Student: The target is a ribosomal protein/NADH dehydrogenase domain-containing protein from Penicillium.

Its sequence is: MSGKYVFTQGLKELRFLFCQTSEASAATRSFLNRAYPTMKKHNPNTPIMMREAAGTQPRVFARYALGKEKQEALSGLTDAQIEDRITQLVKQSS

The starting minibinder is: HSKEEEEEEKRELEEILYEFYRRYEELWDIFFKHRDDEKLWKRWYKIQDKYFERLFKEKNIKERVKIRKELVEELEKLFREEGVIDEEEQ

Computed backbone of the complex, before any changes:
Amino acid sequence: MSGKYVFTQGLKELRFLFCQTSEASAATRSFLNRAYPTMKKHNPNTPIMMREAAGTQPRVFARYALGKEKQEALSGLTDAQIEDRITQLVKQSS
Amino acid sequence: HSKEEEEEEKRELEEILYEFYRRYEELWDIFFKHRDDEKLWKRWYKIQDKYFERLFKEKNIKERVKIRKELVEELEKLFREEGVIDEEEQ
């Protein structure tokens, strides 16, 4: 079941960058529409930031302890593929 | 024609949305520079959560424009109250 949005303790913030209207960001908007409420409910102390920018390609950024950051391109991924990438990104302990 | 009027109205609404998108981007960049300020961060997040949950559900472009305007206005008010932005008329 895809409802496992419990973030690792080391994740300081999760940030989504996407365009509000473009087809390139449509899957990202779809994922956020269905998953954001659950992610927030399960992780009330971890900010999930929404940066909308016109014409931008979708990306996700994860900031961990000690200034470590990772980012992943979401262009071309389906809603389900985005979920898989987010699931891996937020469950990494390191 | 009715179709032509609908296309022109849509174009005007998109121009308005673009203006709010640009302003949001500016405010977000300012917020990001101050994100270690916990008081500011919590207030921003509360506004973000309120408006994005509405935007995820709203499909009507006129209503989305209204919601987006309110979001920008609330973020600007937050920043003025917290002293993050000043009047830049000079």

Tutor: Every structure and binding outcome here is computed, not measured.

Student: The binder's Trp41, in helix 2, rests on target Pro47. Does p.Trp41Val make it a weaker binder?

Tutor: Yes, it is predicted to be weaker, and the mutant cannot be reliably placed on the target. Valine is probably too small to replace an aromatic ring against that proline. The starting design remains our baseline.

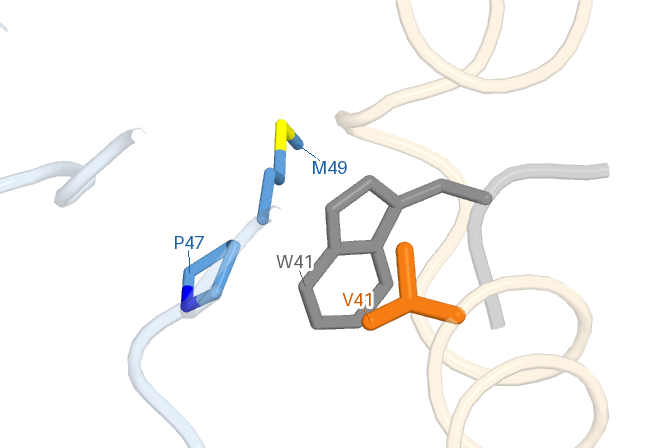
The p.Trp41Val swap is shown with the old side chain in gray, the new one in orange, and target Pro47 and Met49 in blue. Throughout, dashed lines are the polar contacts of just the one model drawn; the discussion ignores those that don't recur across predictions.

Student: Binder Glu25, in helix 1, touches target Ala53 and hydrogen-bonds to Ala54's backbone. In helix 2, Tyr45 lies against target Pro47 and Ile48, while Glu53 has no steady partner. Is binding diminished in p.Glu25Trp/p.Tyr45Phe/p.Glu53Tyr?

Tutor: Yes, predicted binding is diminished, and the pose is uncertain. Bulk at position 25 or the missing hydroxyl at 45 could matter, but the swaps cannot be separated.

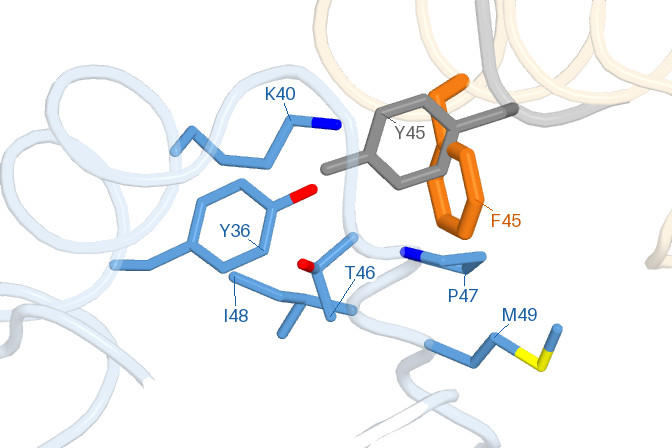
The p.Tyr45Phe swap appears with target Lys40, Pro47, Ile48 and Met49.

Student: Arg35, in a binder loop, forms a salt bridge with target Glu13 but sits near the target's positive Arg63. After p.Arg35Gln, is binding more or less avid?

Tutor: Apparently neither; modelled binding looks about the same, so the baseline stays. Gln35 only grazes Glu13, and binder Glu25 gains contact with target Glu52. Losing an attraction and a repulsion together may cancel out.

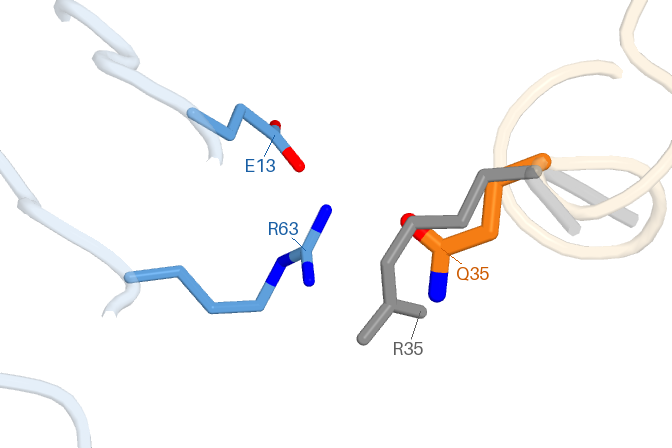
The p.Arg35Gln swap is drawn with target Glu13 and Arg63.

Student: Binder Arg68, in helix 3, pairs with target Glu52, whereas binder Glu53 has no lasting contact. Does p.Glu53Lys/p.Arg68Met tend to improve or spoil binding?

Tutor: It is predicted to spoil it badly, leaving no trustworthy pose. Neutral methionine cannot keep the salt bridge, a plausible cause, though the charge reversal at 53 may contribute.

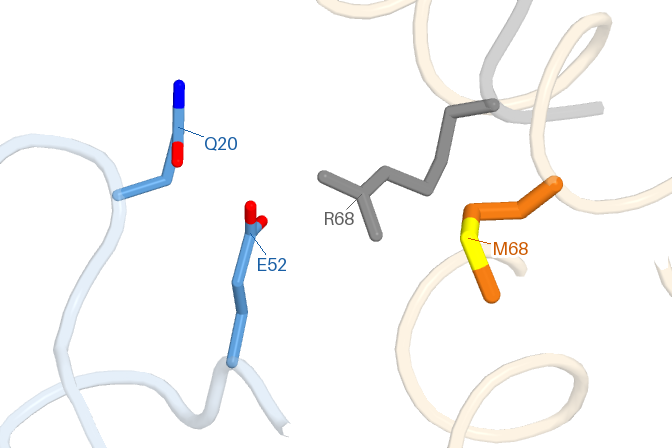
The p.Arg68Met swap is shown with target Gln20 and Glu52.

Student: In binder helix 2, Phe52 meets target Met50, and Phe56 covers Leu32, Asn33 and Tyr36 on a target helix. Keep or toss p.Phe52Arg/p.Phe56Leu?

Tutor: Toss; computed binding worsens, and the arrangement is unclear. Removing both rings and adding a charge probably suits this largely hydrophobic patch poorly.

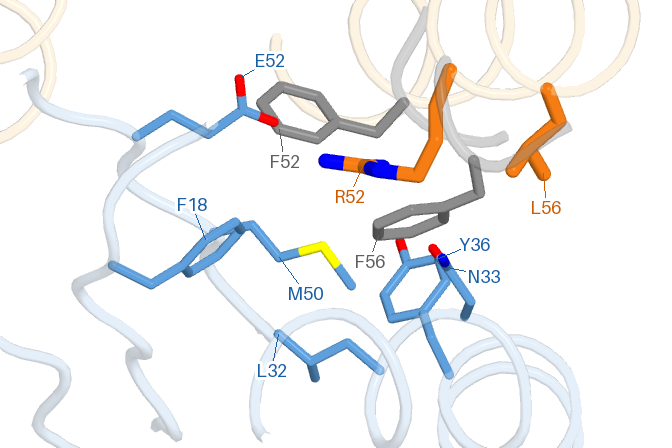
The p.Phe52Arg/p.Phe56Leu swaps appear with target Leu32, Asn33, Tyr36 and Met50.

Student: Tyr21, in binder helix 1, leans on Gln20 in a target loop. What's p.Tyr21Thr likely to do to binding?

Tutor: Likely enhance it, by prediction, and this mutant becomes the baseline. Thr21 just brushes target Gln20 and Ala54, while binder Trp28 gains contact with target Met50. A smaller side chain may let the helix settle more snugly.

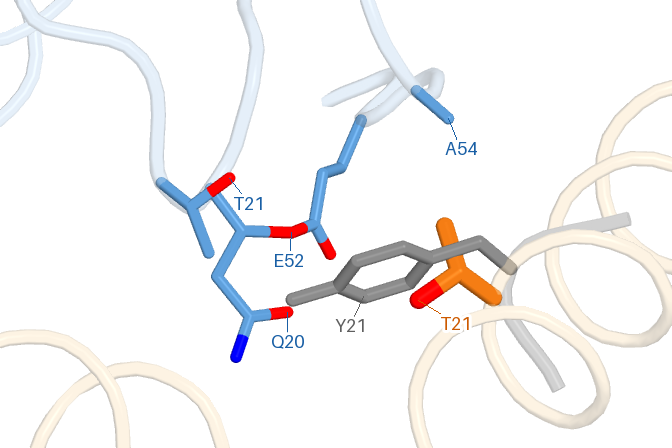
The p.Tyr21Thr swap is drawn with the target's Gln20, Thr21, Glu52 and Ala54.

Student: Binder Glu25 still meets target Ala53 and Ala54. Asp49, in helix 2, hydrogen-bonds to target Tyr36 and forms a salt bridge with Lys40. Does p.Glu25Ile/p.Asp49Leu make a weaker binder?

Tutor: Yes, a far weaker one is predicted, with no dependable placement. Both acids give way to sizeable greasy side chains, which may fit these partly polar surroundings badly.

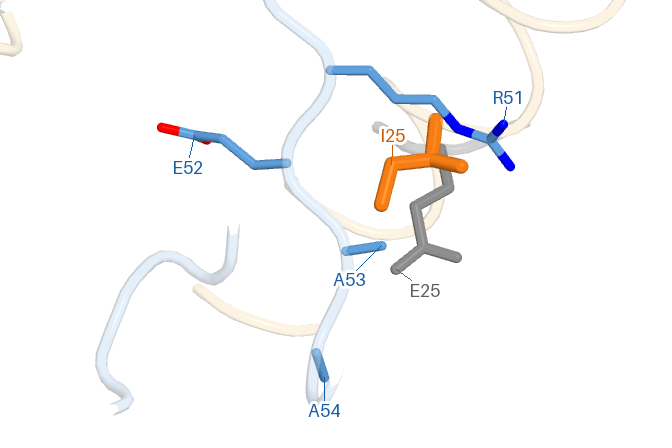
The p.Glu25Ile swap is shown with target Arg51, Glu52, Ala53 and Ala54.

Student: Take those same two acids, plus binder Phe52, which touches target Met50 and Glu52. Is binding diminished in p.Glu25Asp/p.Asp49Ala/p.Phe52Trp?

Tutor: No; predicted binding is greatly enhanced, and all three swaps join the baseline. Asp25 forms a salt bridge with target Arg51 and hydrogen-bonds to it through its own backbone. Trp52 keeps the old ring's partners and also reaches target Phe18. Binder Thr21 now nestles against target Gln20, Glu52 and Ala53.

There are losses too: Ala49 only skims target Tyr36, and binder Phe32 and Arg35 lose their hold. The new charge pair and broader ring may outweigh these, but no swap earns the credit alone.

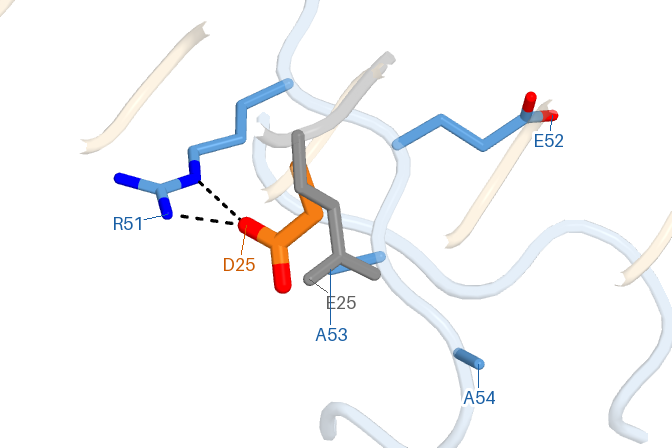
The p.Glu25Asp swap appears with target Arg51, Glu52, Ala53 and Ala54.

Student: Gln48, in binder helix 2, touches target Met49 and hydrogen-bonds to the backbone of Met50, on a strand. After p.Gln48Asn, is binding more or less avid?

Tutor: Much less avid, the prediction suggests. Asn48 makes no steady contact, binder Tyr24 and Trp28 lose their packing against Met50, and binder Arg64 loses a hydrogen bond to target Asn33. The amide is the same, but one carbon less apparently leaves it short of the strand.

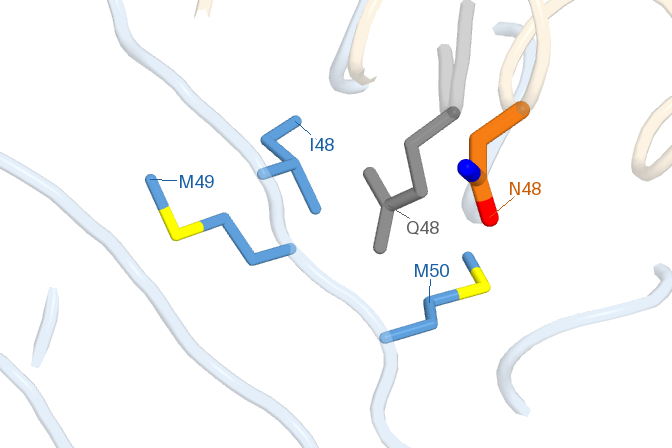
The p.Gln48Asn swap is drawn with target Ile48, Met49 and Met50.

Student: Binder Leu17 contacts target Gln20, Trp41 covers target Pro47 and Met49, and Glu53 now touches target Tyr36. Does p.Leu17Ile/p.Trp41Phe/p.Glu53Lys tend to improve or spoil binding?

Tutor: It spoils modelled binding severely. Phe41 keeps both partners, but Ile17 scarcely reaches Gln20, Lys53 leaves Tyr36, and binder Arg64 loses its bond to target Asn33. That points tentatively to positions 17 and 53, without clearing 41.

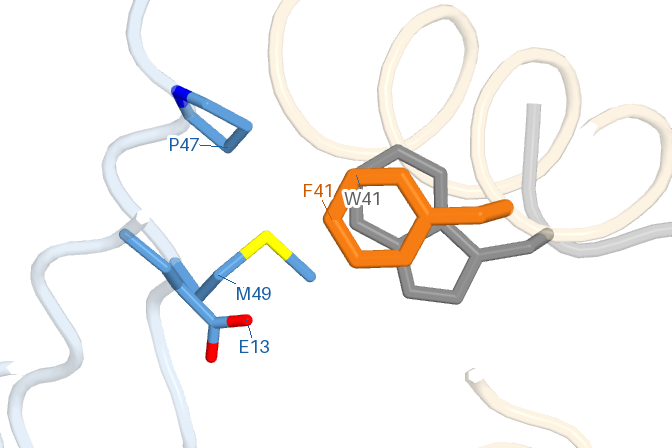
The p.Trp41Phe swap is shown with target Glu13, Pro47 and Met49.

Student: Binder Tyr45 hydrogen-bonds to target Lys40 and Ile48's backbone, while Trp52 spans target Phe18, Met50 and Glu52. Keep or toss p.Tyr45Trp/p.Trp52Tyr?

Tutor: Toss; expected binding worsens sharply. Trp45 lies against target Asn45, Pro47 and Met49 but makes neither hydrogen bond. Tyr52 gains one to target Glu52 yet loses Phe18, and binder Tyr24 and Asp25 shed contacts too. Each ring seems to have a specific job that the replacement may not do.

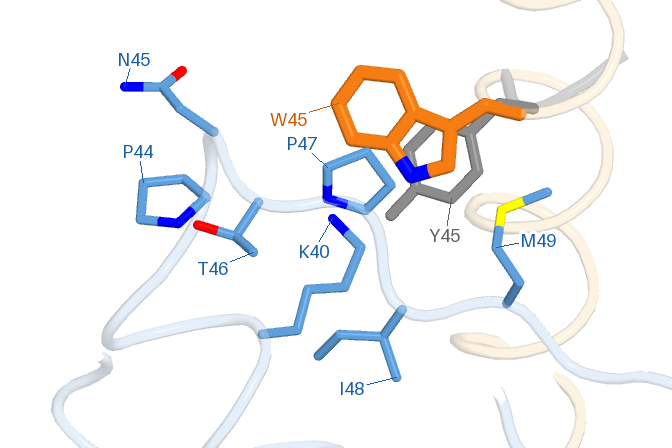
The p.Tyr45Trp swap appears with target Lys40, Asn45, Pro47, Ile48 and Met49.

Student: Binder Trp28 lies across target Arg15, Met49, Met50 and Arg51, bonding to Met50's backbone. Glu53 touches target Tyr36, and Phe56 sits among target Leu32, Asn33, Tyr36 and Met50. What's p.Trp28Met/p.Glu53Lys/p.Phe56Trp likely to do?

Tutor: Likely diminish binding greatly, according to the prediction. With no credible pose, contacts cannot say why. Losing the ring at 28, reversing the charge at 53 and crowding at 56 are all candidates.

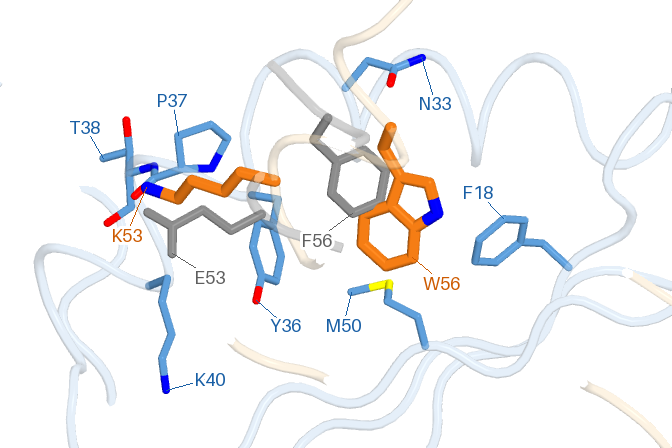
The p.Phe56Trp/p.Glu53Lys swaps are laid onto the earlier design's pose, with target Phe18, Asn33, Tyr36 and Met50.

Student: Binder Thr21 meets target Gln20, Glu52 and Ala53. Tyr24 lines target Met50 through Glu52 and bonds to Met50's backbone, while Tyr45 bonds to target Lys40 and Ile48. Does p.Thr21Ile/p.Tyr24Ile/p.Tyr45Trp make a weaker binder?

Tutor: Yes, far weaker in the computation. Ile21 keeps Gln20 and Glu52, but Ile24 loses steady contact, Trp45 again lacks the hydrogen bonds, and binder Leu17, Tyr18 and Asp25 lose packing. Both tyrosines plausibly help fasten the binder along the strand.

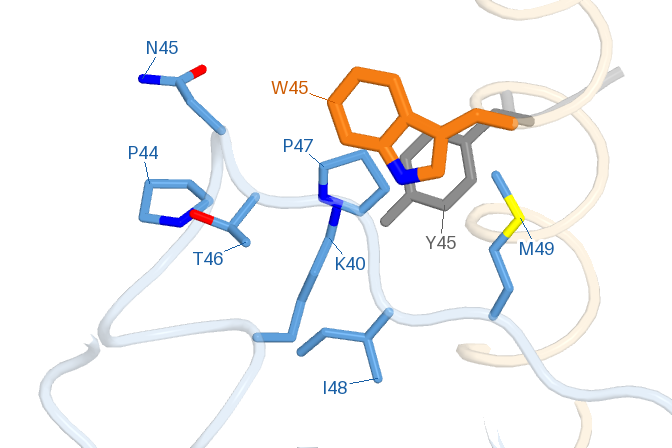
The p.Tyr45Trp swap is drawn with target Lys40 and Pro44 through Met49.

Student: Binder Phe32 only grazes target Arg15 and Arg51, Phe56 rests against the target helix, and Arg68 pairs with target Glu52. Is binding diminished in p.Phe32Val/p.Phe56Gln/p.Arg68Gln?

Tutor: Yes, predicted binding is heavily diminished, and no clear pose emerges. Two rings and a positive charge vanish together, so the blame cannot be divided.

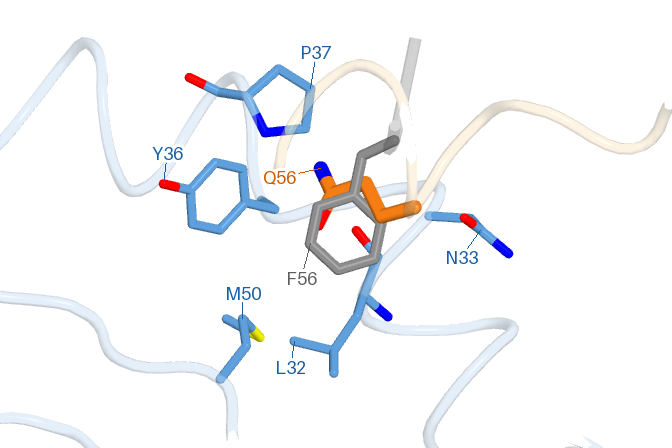
The p.Phe56Gln swap is laid onto the earlier design's pose, with target Leu32, Asn33, Tyr36 and Met50.

Student: What about changing only Arg68, with its salt bridge to target Glu52? After p.Arg68Leu, is binding more or less avid?

Tutor: Far less avid, it seems from the modelling, and the binder's placement is unresolved. This isolates position 68 and suggests that its long, positive side chain matters.

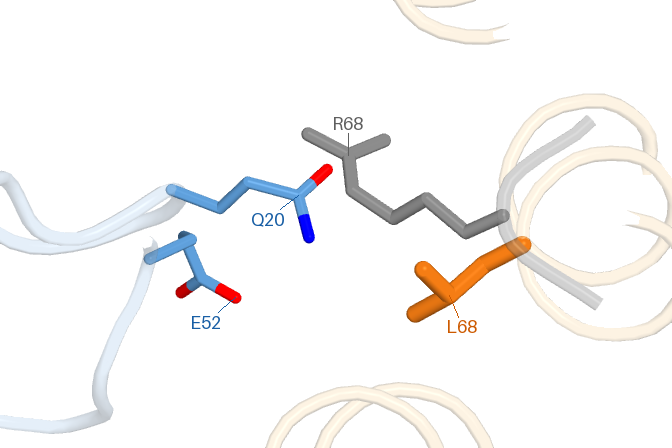
The p.Arg68Leu swap is shown with target Gln20 and Glu52.

Student: Binder Trp28 covers target Arg15 and Met49 through Arg51, bonding to Met50's backbone, and Trp41 covers target Pro47 and Met49. Does p.Trp28Phe/p.Trp41Tyr tend to improve or spoil binding?

Tutor: It is predicted to improve it, and both swaps enter the baseline. Phe28 gives up Met50 but keeps the other partners. Tyr41 preserves the packing and adds a hydrogen bond to target Glu13. Binder Phe32 regains target Arg15, while Tyr45 and Gln48 gain contacts with target Ile48. The new hydroxyl may help, though neither swap is tested alone.

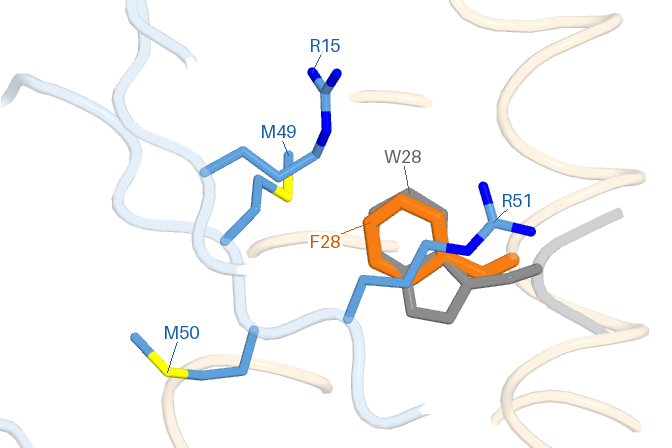
The p.Trp28Phe swap appears with target Arg15, Met49, Met50 and Arg51.

Student: Binder Phe28 now touches target Arg15, Met49 and Arg51, while binder Arg35 and Val65 have no steady target partners. Keep or toss p.Phe28Trp/p.Arg35Lys/p.Val65Ala?

Tutor: Toss; computed binding worsens. Trp28 recovers contact with target Met50 and Tyr41 bonds to target Arg63, but binder Tyr18, Thr21 and Asp25 lose contacts. The bigger ring may nudge helix 1. Lys35 and Ala65 stay off the target, though they could act indirectly.

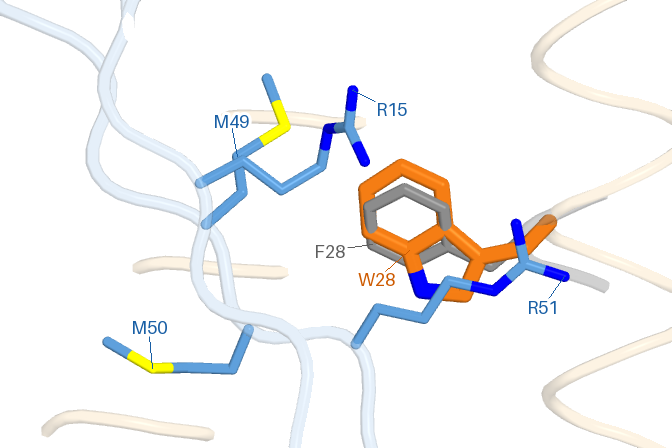
The p.Phe28Trp swap is drawn with target Arg15, Met49, Met50 and Arg51.

Student: Binder Arg68 still pairs with target Glu52. What's p.Arg68Ile likely to do to binding?

Tutor: Likely diminish it, with a large predicted drop and no reliable pose. Like leucine, isoleucine offers the glutamate no opposite charge, which probably explains the result.

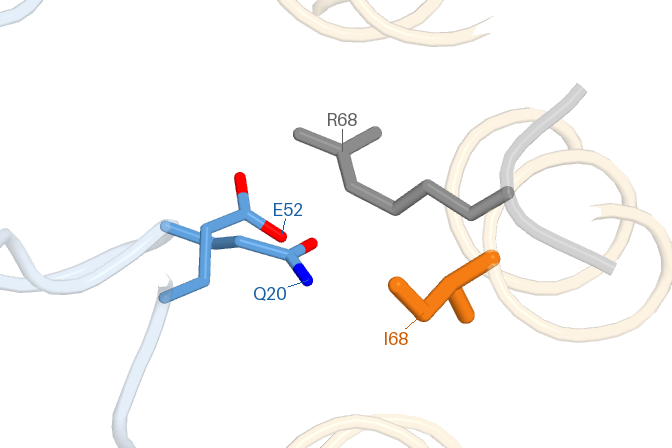
The p.Arg68Ile swap is shown with target Gln20 and Glu52.

Student: Which design comes out best overall?

Tutor: The one carrying p.Tyr21Thr/p.Glu25Asp/p.Trp28Phe/p.Trp41Tyr/p.Asp49Ala/p.Phe52Trp. Its predicted binding is far better than the starting design's, and its interface is modelled with confidence.

Its sequence is: HSKEEEEEEKRELEEILYEFTRRYDELFDIFFKHRDDEKLYKRWYKIQAKYWERLFKEKNIKERVKIRKELVEELEKLFREEGVIDEEEQ

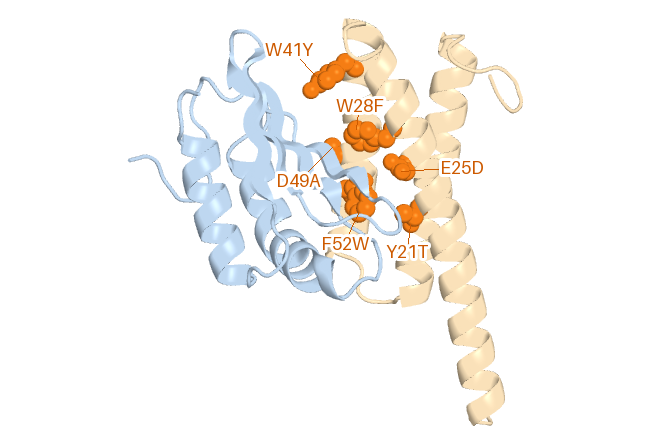
The whole final complex shows the target in pale blue and the binder in pale orange, with side chains that differ from the start as orange spheres.

Student: So what does this target want from a binder?

Tutor: The predictions favor hydrogen bonds to the target strand's backbone at Ile48 and Met50, supplied by binder Tyr24, Tyr45 and Gln48. Around these, they favor aromatic rings: Phe28 against target Arg15, Met49 and Arg51, Tyr41 over target Pro47 and bonded to Glu13, Trp52 reaching target Phe18, and Phe56 against the target helix. They also favor two charge pairs, binder Asp25 with target Arg51 and binder Arg68 with target Glu52, and a small threonine over tyrosine at binder position 21. Alanine is tolerated at 49.

The clearest things to avoid, each seen in single swaps, are shortening Gln48, putting valine at 41 and making Arg68 hydrophobic. Tryptophan at 45, lysine at 53, bulky hydrophobic residues at 25 and replacements for Phe56 are also disfavored in the predictions, though that evidence comes only from combined swaps.